# An antibody Fv against the helical face of ZapA

The surface this antibody covers on the bacterial cell division protein ZapA is mostly one helix, rich in glutamate and arginine, together with the edge of the neighbouring strands. Every structure and binding effect here is computed, not measured.

ZapA: MNDHEQNLVRVTIYGHEYTVRAVADPDYINEVAAYVDERMRETELNLDGPQSPTRISILAAMSITDELFTEKRKRSSSLEQIEDRAVALSNLVDEVLESSFKD

Starting Fv: VH: QVQLVESGGGVVQPGGSLRLSCAASGFDLSKYSMHWVRQVPGKGLEWVAIIFGRRGKEYYADSVQGRFTISRDNSKKTLFLRMNSLRAEDTAVYYCAKASPTYYRYSYWGQGTLVTVSS VL: DIQMTQSPSTLSASVGDRVTITCRASQGVSNELAWYQQKPGKAPKLLIYKASTRDSGVPSRFSGSGSGTEFTLTITSLQPEDFATYYCQQTLRRFTFGQGTKVEIK

Predicted complex (target, then binder):
Amino acid sequence: MNDHEQNLVRVTIYGHEYTVRAVADPDYINEVAAYVDERMRETELNLDGPQSPTRISILAAMSITDELFTEKRKRSSSLEQIEDRAVALSNLVDEVLESSFKD
Amino acid sequence: QVQLVESGGGVVQPGGSLRLSCAASGFDLSKYSMHWVRQVPGKGLEWVAIIFGRRGKEYYADSVQGRFTISRDNSKKTLFLRMNSLRAEDTAVYYCAKASPTYYRYSYWGQGTLVTVSS
Amino acid sequence: DIQMTQSPSTLSASVGDRVTITCRASQGVSNELAWYQQKPGKAPKLLIYKASTRDSGVPSRFSGSGSGTEFTLTITSLQPEDFATYYCQQTLRRFTFGQGTKVEIK
Repeated sequence: MNDHEQNLVRVTIYGHEYTVRAVADPDYINEVAAYVDERMRETELNLDGPQSPTRISILAAMSITDELFTEKRKRSSSLEQIEDRAVALSNLVDEVLESSFKD
Repeated sequence: QVQLVESGGGVVQPGGSLRLSCAASGFDLSKYSMHWVRQVPGKGLEWVAIIFGRRGKEYYADSVQGRFTISRDNSKKTLFLRMNSLRAEDTAVYYCAKASPTYYRYSYWGQGTLVTVSS
Repeated sequence: DIQMTQSPSTLSASVGDRVTITCRASQGVSNELAWYQQKPGKAPKLLIYKASTRDSGVPSRFSGSGSGTEFTLTITSLQPEDFATYYCQQTLRRFTFGQGTKVEIK
């Protein structure tokens, strides 16, 4: 099977239909489109008065990107906490072993 | 099967408070935008509030801003509308509605619960 | 807010008639328009969304058309179950409804 097999998926984002050519599962592509659509709708509701679809899309993209970077930071922080706990446990084991060998 | 059932309506005096509930089943409440829509008996429909799916952001009609709070408890599969500082013009049947992900159409509605604000 | 104005407010018709209801937006809403049917004592039922797309299970005698500021719901052969009140709703910004059109038996 060719790794470049593609699906044509018809999605609706902010009132407009697009055909997306992607190798990913069509259900996943629809989920992504719905996520973008929701963010654009939220963005418009946060603003005073009508805005161009272009401005809404840019602001939504910035909001999604901010969410992405925030989630990346949270994951890195969690890995650091796990590493810190492992080091602390290793030190405790070393202390116990040293005590057991004391005469 | 998607099912929505409102409760908590009743008679209350002006300035009073009520909390409406909407029991939701057949879908993941955390993934879909939910709305409250009201209808004065014999009159038309008025949108009241939305809570967005995954992020839970809330927005309100101007007529209720600052007095009403939409919220949800995903573990209990329940949507809420807390109404404070009630006025006579808030008298209506209140519906909860599930929005589709695009075009925000209301494919599923509850049967409504009546709120009467009178002295 | 975007104001939605329906006409007529009330319409008398006989079974088999073709009826047309119009909905006008105070600002352009693209194709972000839905139509609902409501019978007394019942919640509204979605008929049309995206201005012209029938919801699942809605009979083909219901059709929607229009874009921008002018929209039309047409019932091509009125049935006894179609006597009800019809609402348009724009879904672009703050989800405002028209005031409704009551279709009554003549």

Numbering runs sequentially along each chain. CDR-H2 lies along the ZapA helix from E31 to N46, while CDR-H3 and the light chain bridge between that helix and ZapA's T12–E17 segment. Each candidate is built on the best design so far, the template, and compared with it.

## 1. Heavy-chain S33N and R55H

The Fv bearing heavy-chain S33N and R55H is predicted to hold ZapA far worse than the template. Heavy-chain S33 only grazes ZapA E38, whereas heavy-chain R55 forms a salt bridge with ZapA E42, despite lying against the target's like-charged R39. Losing that bridge may matter, but the candidate cannot be placed reliably and the edits cannot be separated.

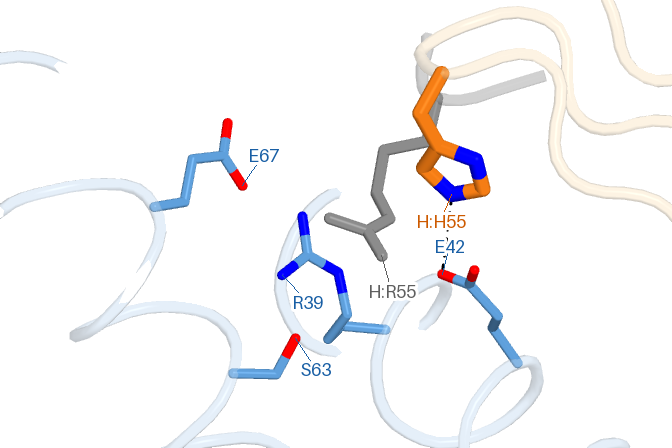
Heavy-chain R55H, old side chain in gray and new in orange, with ZapA R39, E42, S63 and E67 in blue. The close-ups each come from a single predicted structure, whose polar contacts are dashed; the text goes by what most predictions agree on, which may be fewer bonds.

## 2. Heavy-chain Y59P

Modelling suggests that heavy-chain Y59P greatly loosens binding. The tyrosine rests on ZapA L45 and N46, hydrogen-bonding to N46 and the E42 backbone. No dependable complex emerges with proline, which lacks that reach and may also distort CDR-H2.

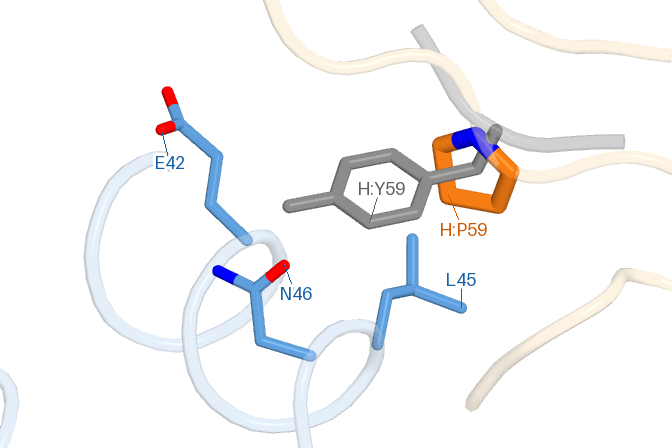
Heavy-chain Y59P, overlaid on the template's pose, with ZapA E42, L45 and N46.

## 3. Light-chain S30Y and E32S

With light-chain S30Y and E32S introduced, binding is expected to improve. In CDR-L1, position 30 goes from having no steady partner to laying a ring against ZapA H16, while position 32 surrenders its salt bridge to ZapA R41. Contacts shift elsewhere too: heavy-chain R54 switches its salt bridge from ZapA E31 to E38, and heavy-chain T102 picks up ZapA A34 and R41. The new packing plausibly helps, though neither edit is isolated. Both enter the template.

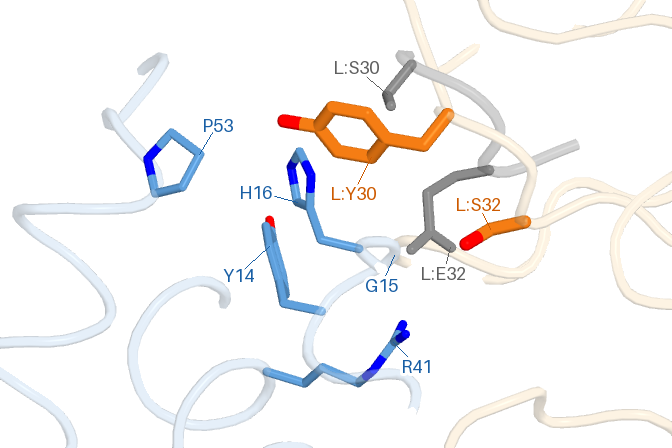
Light-chain S30Y and E32S with ZapA Y14, G15, H16 and R41.

## 4. Heavy-chain F52K

Against the template, heavy-chain F52K loses heavily on predicted affinity. The phenylalanine sits mid-helix, against ZapA E38, R41, E42 and L45. Three of those are charged, but their aliphatic stems can cradle a ring. Lysine, which yields no trustworthy pose, presumably fills that space poorly and brings a positive charge near ZapA R41.

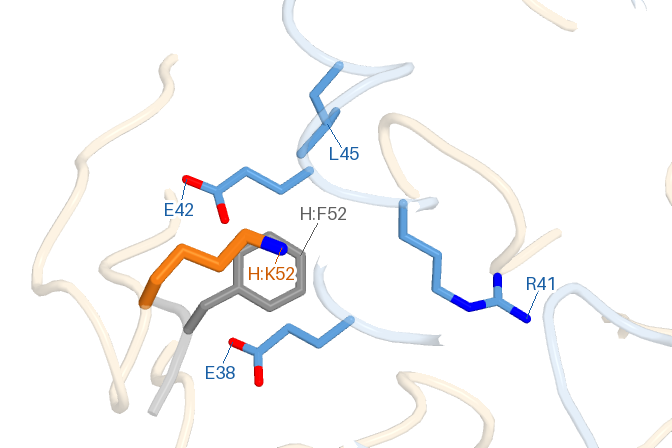
Heavy-chain F52K with ZapA E38, R41, E42 and L45.

## 5. Heavy-chain Y104K and light-chain L92A

The Fv carrying heavy-chain Y104K and light-chain L92A is computed to stick far worse than the template. Both original residues engage ZapA R41, the tyrosine by packing and the leucine through its backbone. The tyrosine also hydrogen-bonds to ZapA D37, and the leucine meets ZapA Y14. Either loss could be responsible, and the candidate's placement is too uncertain to say more.

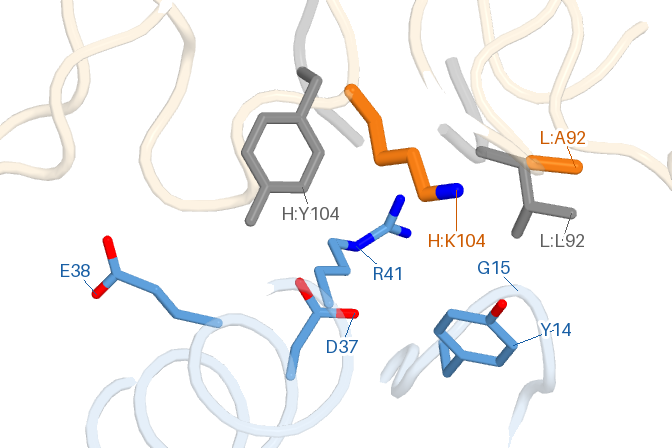
Heavy-chain Y104K and light-chain L92A, overlaid on the template's pose, with ZapA Y14, D37 and R41.

## 6. Heavy-chain F52N

The modelled complex suggests that heavy-chain F52N loosens binding. Asparagine hydrogen-bonds to ZapA E42 but gives up the ring's contacts with E38, R41 and L45, and heavy-chain G53 loses its backbone bond to ZapA E38. Taken with the lysine result, this suggests the site needs a broad nonpolar surface.

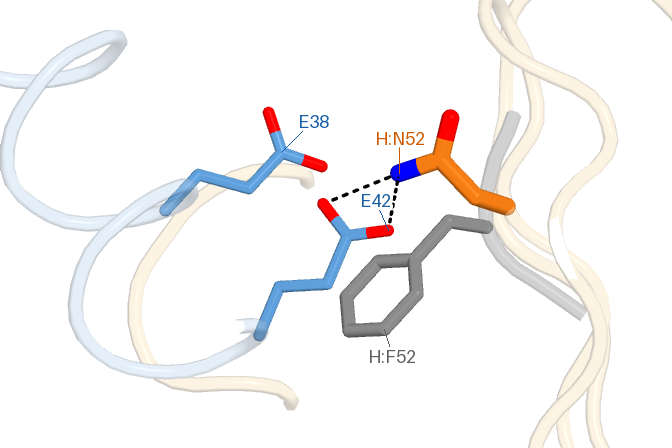
Heavy-chain F52N with ZapA E38 and E42, the template overlaid on the candidate's pose.

## 7. Heavy-chain R55P and P101E

If heavy-chain R55P and P101E are introduced, binding is predicted to weaken sharply. The first edit removes the arginine paired with ZapA E42. The second replaces a proline that only brushes ZapA A34, putting a carboxylate near an acidic helix. Both could also reshape their loops, but without a credible pose the cause stays open.

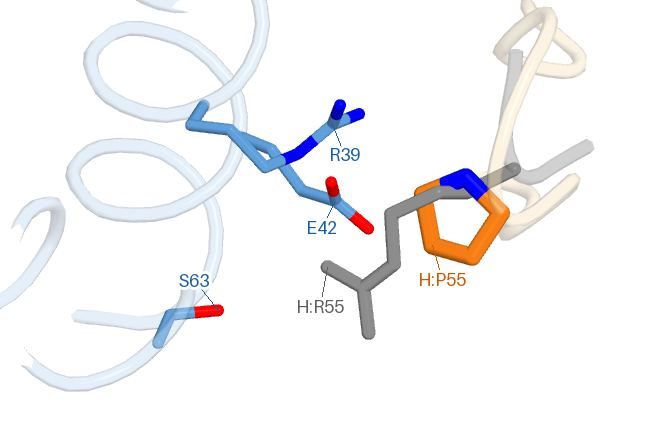
Heavy-chain R55P with ZapA R39, E42 and S63.

## 8. Heavy-chain Y59R

Heavy-chain Y59R roughly ties with the template on predicted affinity. Arginine loses the hydrogen bond to ZapA N46, yet still lies along L45 and N46 and reaches the E42 backbone. Unlike proline, a long hydrogen-bond donor can apparently do most of the tyrosine's job. The template keeps tyrosine.

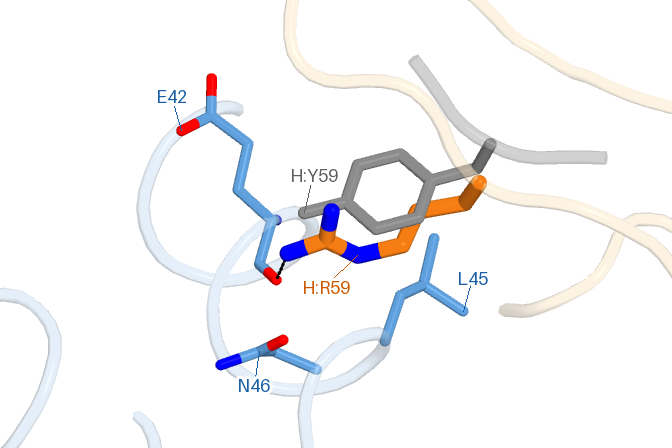
Heavy-chain Y59R with ZapA E42, L45 and N46.

## 9. Heavy-chain R54F

The Fv bearing heavy-chain R54F is predicted to grip ZapA far better than the template. The arginine leans on ZapA Y35 and E38 and forms a salt bridge with the latter. Phenylalanine spreads across ZapA E31, A34, Y35 and E38, with its backbone hydrogen-bonding to E38. Covering this patch is probably worth more than an ion pair that must compete with water. The edit is carried forward.

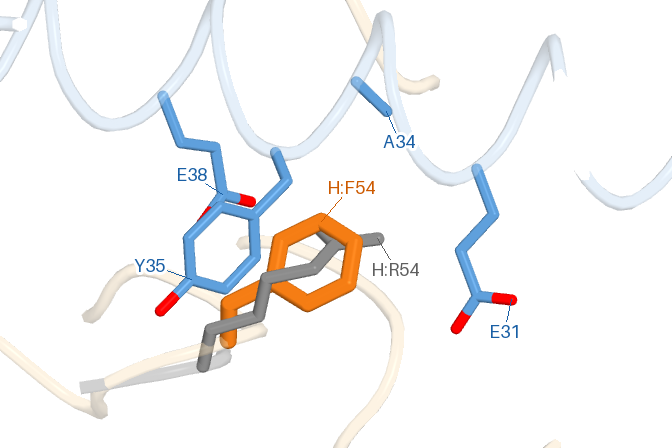
Heavy-chain R54F with ZapA E31, A34, Y35 and E38.

## 10. Heavy-chain K57S

The model suggests that heavy-chain K57S leaves binding essentially unchanged. The lysine touches ZapA E42 without forming a salt bridge. Serine keeps that contact and adds a hydrogen bond, while heavy-chain Y59 loses its bond to the same glutamate's backbone. The changes may cancel, and lysine stays.

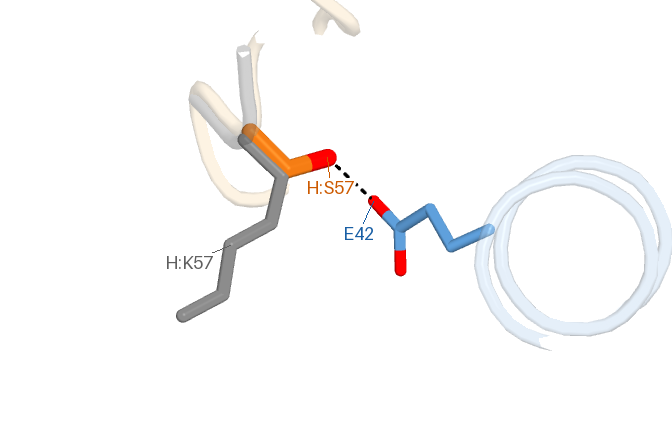
Heavy-chain K57S with ZapA E42.

## 11. Heavy-chain T102K

With heavy-chain T102K introduced, binding is expected to weaken. This CDR-H3 threonine nestles between ZapA T12 on the strand and A34 and D37 on the helix. Lysine retains ZapA T12 and the backbone bond to R41, and finds a hydrogen bond to N30, but leaves A34 and D37. The compact residue seems the better fit.

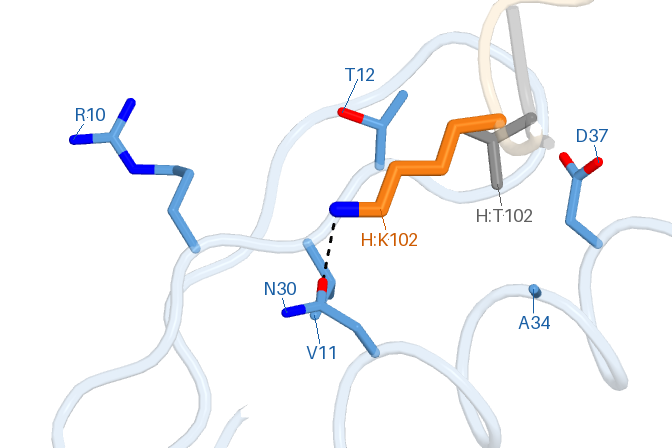
Heavy-chain T102K with ZapA T12, N30, A34 and D37.

## 12. Heavy-chain G53L and light-chain S32G

Against the template, heavy-chain G53L with light-chain S32G comes out about even on computed affinity. Heavy-chain position 53 bonds to ZapA E38 through its backbone, which leucine can also do. The light-chain serine merely skims ZapA G15, so glycine, with no lasting contact, probably sacrifices little. Neither edit is retained.

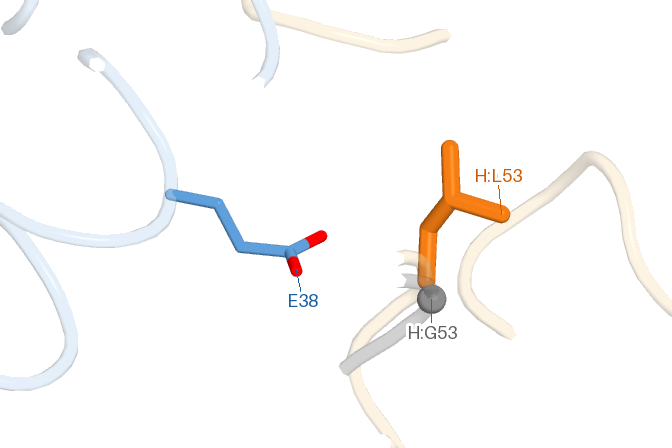
Heavy-chain G53L with ZapA E38.

## 13. Heavy-chain F52N and R55I

The Fv with heavy-chain F52N and R55I is predicted to stick far worse than the template. The edits remove both the ring covering ZapA E38, R41, E42 and L45 and the salt bridge to E42, and no convincing pose remains. F52N alone is unfavourable on an earlier template. R55I may compound it, but is not tested separately.

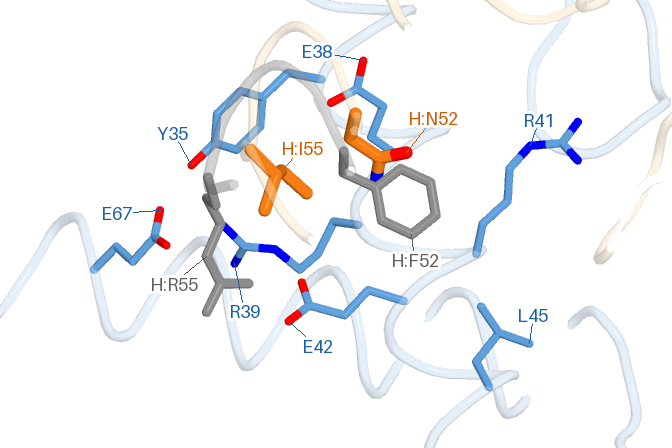
Heavy-chain F52N and R55I with ZapA E38, R39, R41, E42 and L45.

## 14. Heavy-chain G53H and Y103H

The modelled complex suggests that heavy-chain G53H and Y103H together tighten binding. Heavy-chain H53 preserves the backbone bond to ZapA E38, and heavy-chain H103 stays against ZapA T12, though without the tyrosine's hydrogen bond. Light-chain Y30 gains contact with ZapA G15. These small shifts do not clearly explain the gain or assign it to either edit. Both join the template.

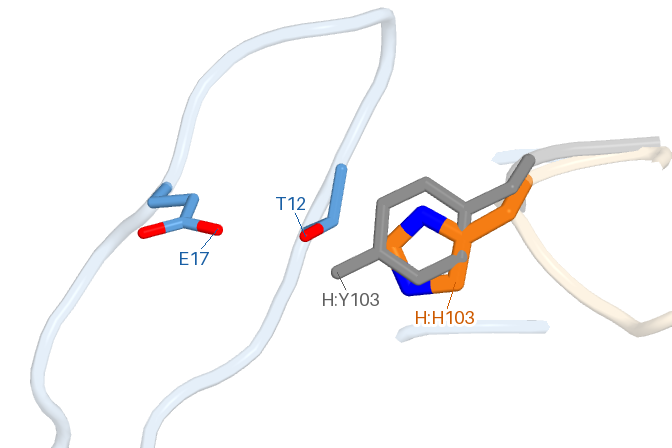
Heavy-chain Y103H with ZapA T12 and E17.

## 15. Heavy-chain K57S and T102K

If heavy-chain K57S and T102K are introduced, predicted binding weakens. Serine again adds a hydrogen bond to ZapA E42. The new lysine again trades ZapA A34 and D37 for N30, and now also loses the backbone bond to R41. The earlier single edits point to T102K as the likely cause.

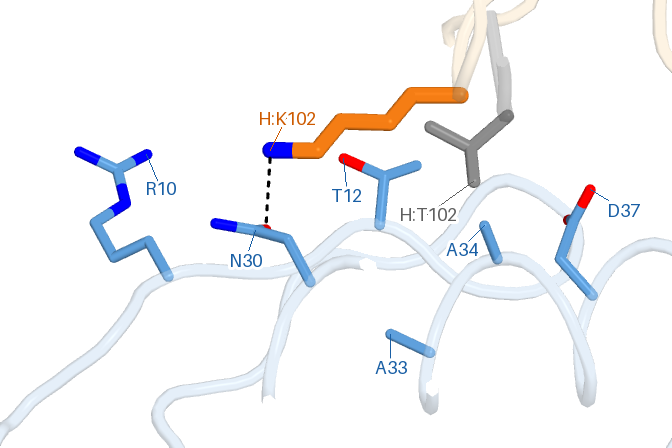
Heavy-chain T102K with ZapA T12, N30, A33, A34 and D37.

## 16. Heavy-chain K57S

Against the current template, heavy-chain K57S alone about ties on predicted affinity. Serine touches ZapA E42 as lysine does, and its extra hydrogen bond brings no evident benefit. This supports attributing the previous candidate's loss to heavy-chain T102K. The template stands.

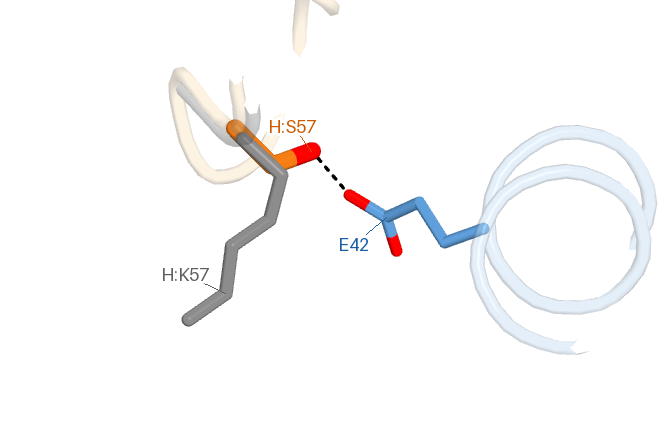
Heavy-chain K57S beside ZapA E42.

## What ZapA wants from a binder

The best design is candidate 14, carrying light-chain S30Y and E32S with heavy-chain G53H, R54F and Y103H. Its interface is modelled confidently, and it is predicted to bind far better than the starting Fv.

Final Fv: VH: QVQLVESGGGVVQPGGSLRLSCAASGFDLSKYSMHWVRQVPGKGLEWVAIIFHFRGKEYYADSVQGRFTISRDNSKKTLFLRMNSLRAEDTAVYYCAKASPTHYRYSYWGQGTLVTVSS VL: DIQMTQSPSTLSASVGDRVTITCRASQGVYNSLAWYQQKPGKAPKLLIYKASTRDSGVPSRFSGSGSGTEFTLTITSLQPEDFATYYCQQTLRRFTFGQGTKVEIK

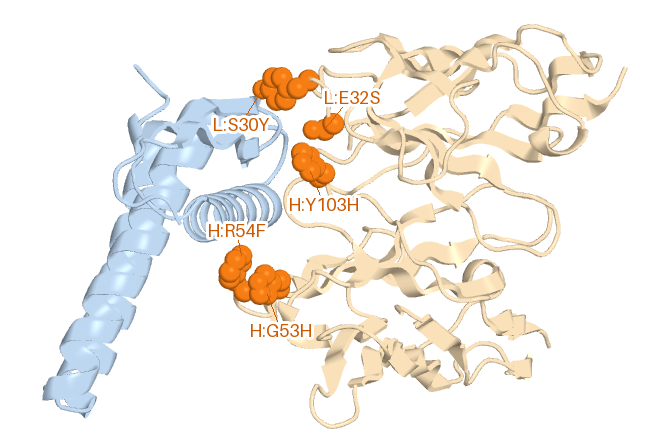
The final complex, with ZapA pale blue, the Fv pale orange and side chains that differ from the start as orange spheres.

Charged as this helix is, the predictions favour covering it with aromatic rings: heavy-chain F52 over ZapA E38, R41, E42 and L45, and heavy-chain F54 over ZapA A34 and Y35. They also favour compact threonine at heavy-chain 102, between strand and helix, and a long hydrogen-bond donor, tyrosine or arginine, at heavy-chain 59.

Less certainly, because the evidence comes from paired edits, they favour keeping heavy-chain R55 opposite ZapA E42, heavy-chain Y104 and light-chain L92 around ZapA R41, and light-chain Y30 against ZapA H16. There is latitude at heavy-chain 57, which accepts serine, and at heavy-chain 53, which contacts ZapA through its backbone.

The predictions argue against lysine or asparagine at heavy-chain 52, proline at 59 and lysine at 102. On this surface, a new hydrogen bond is not expected to repay the loss of close packing.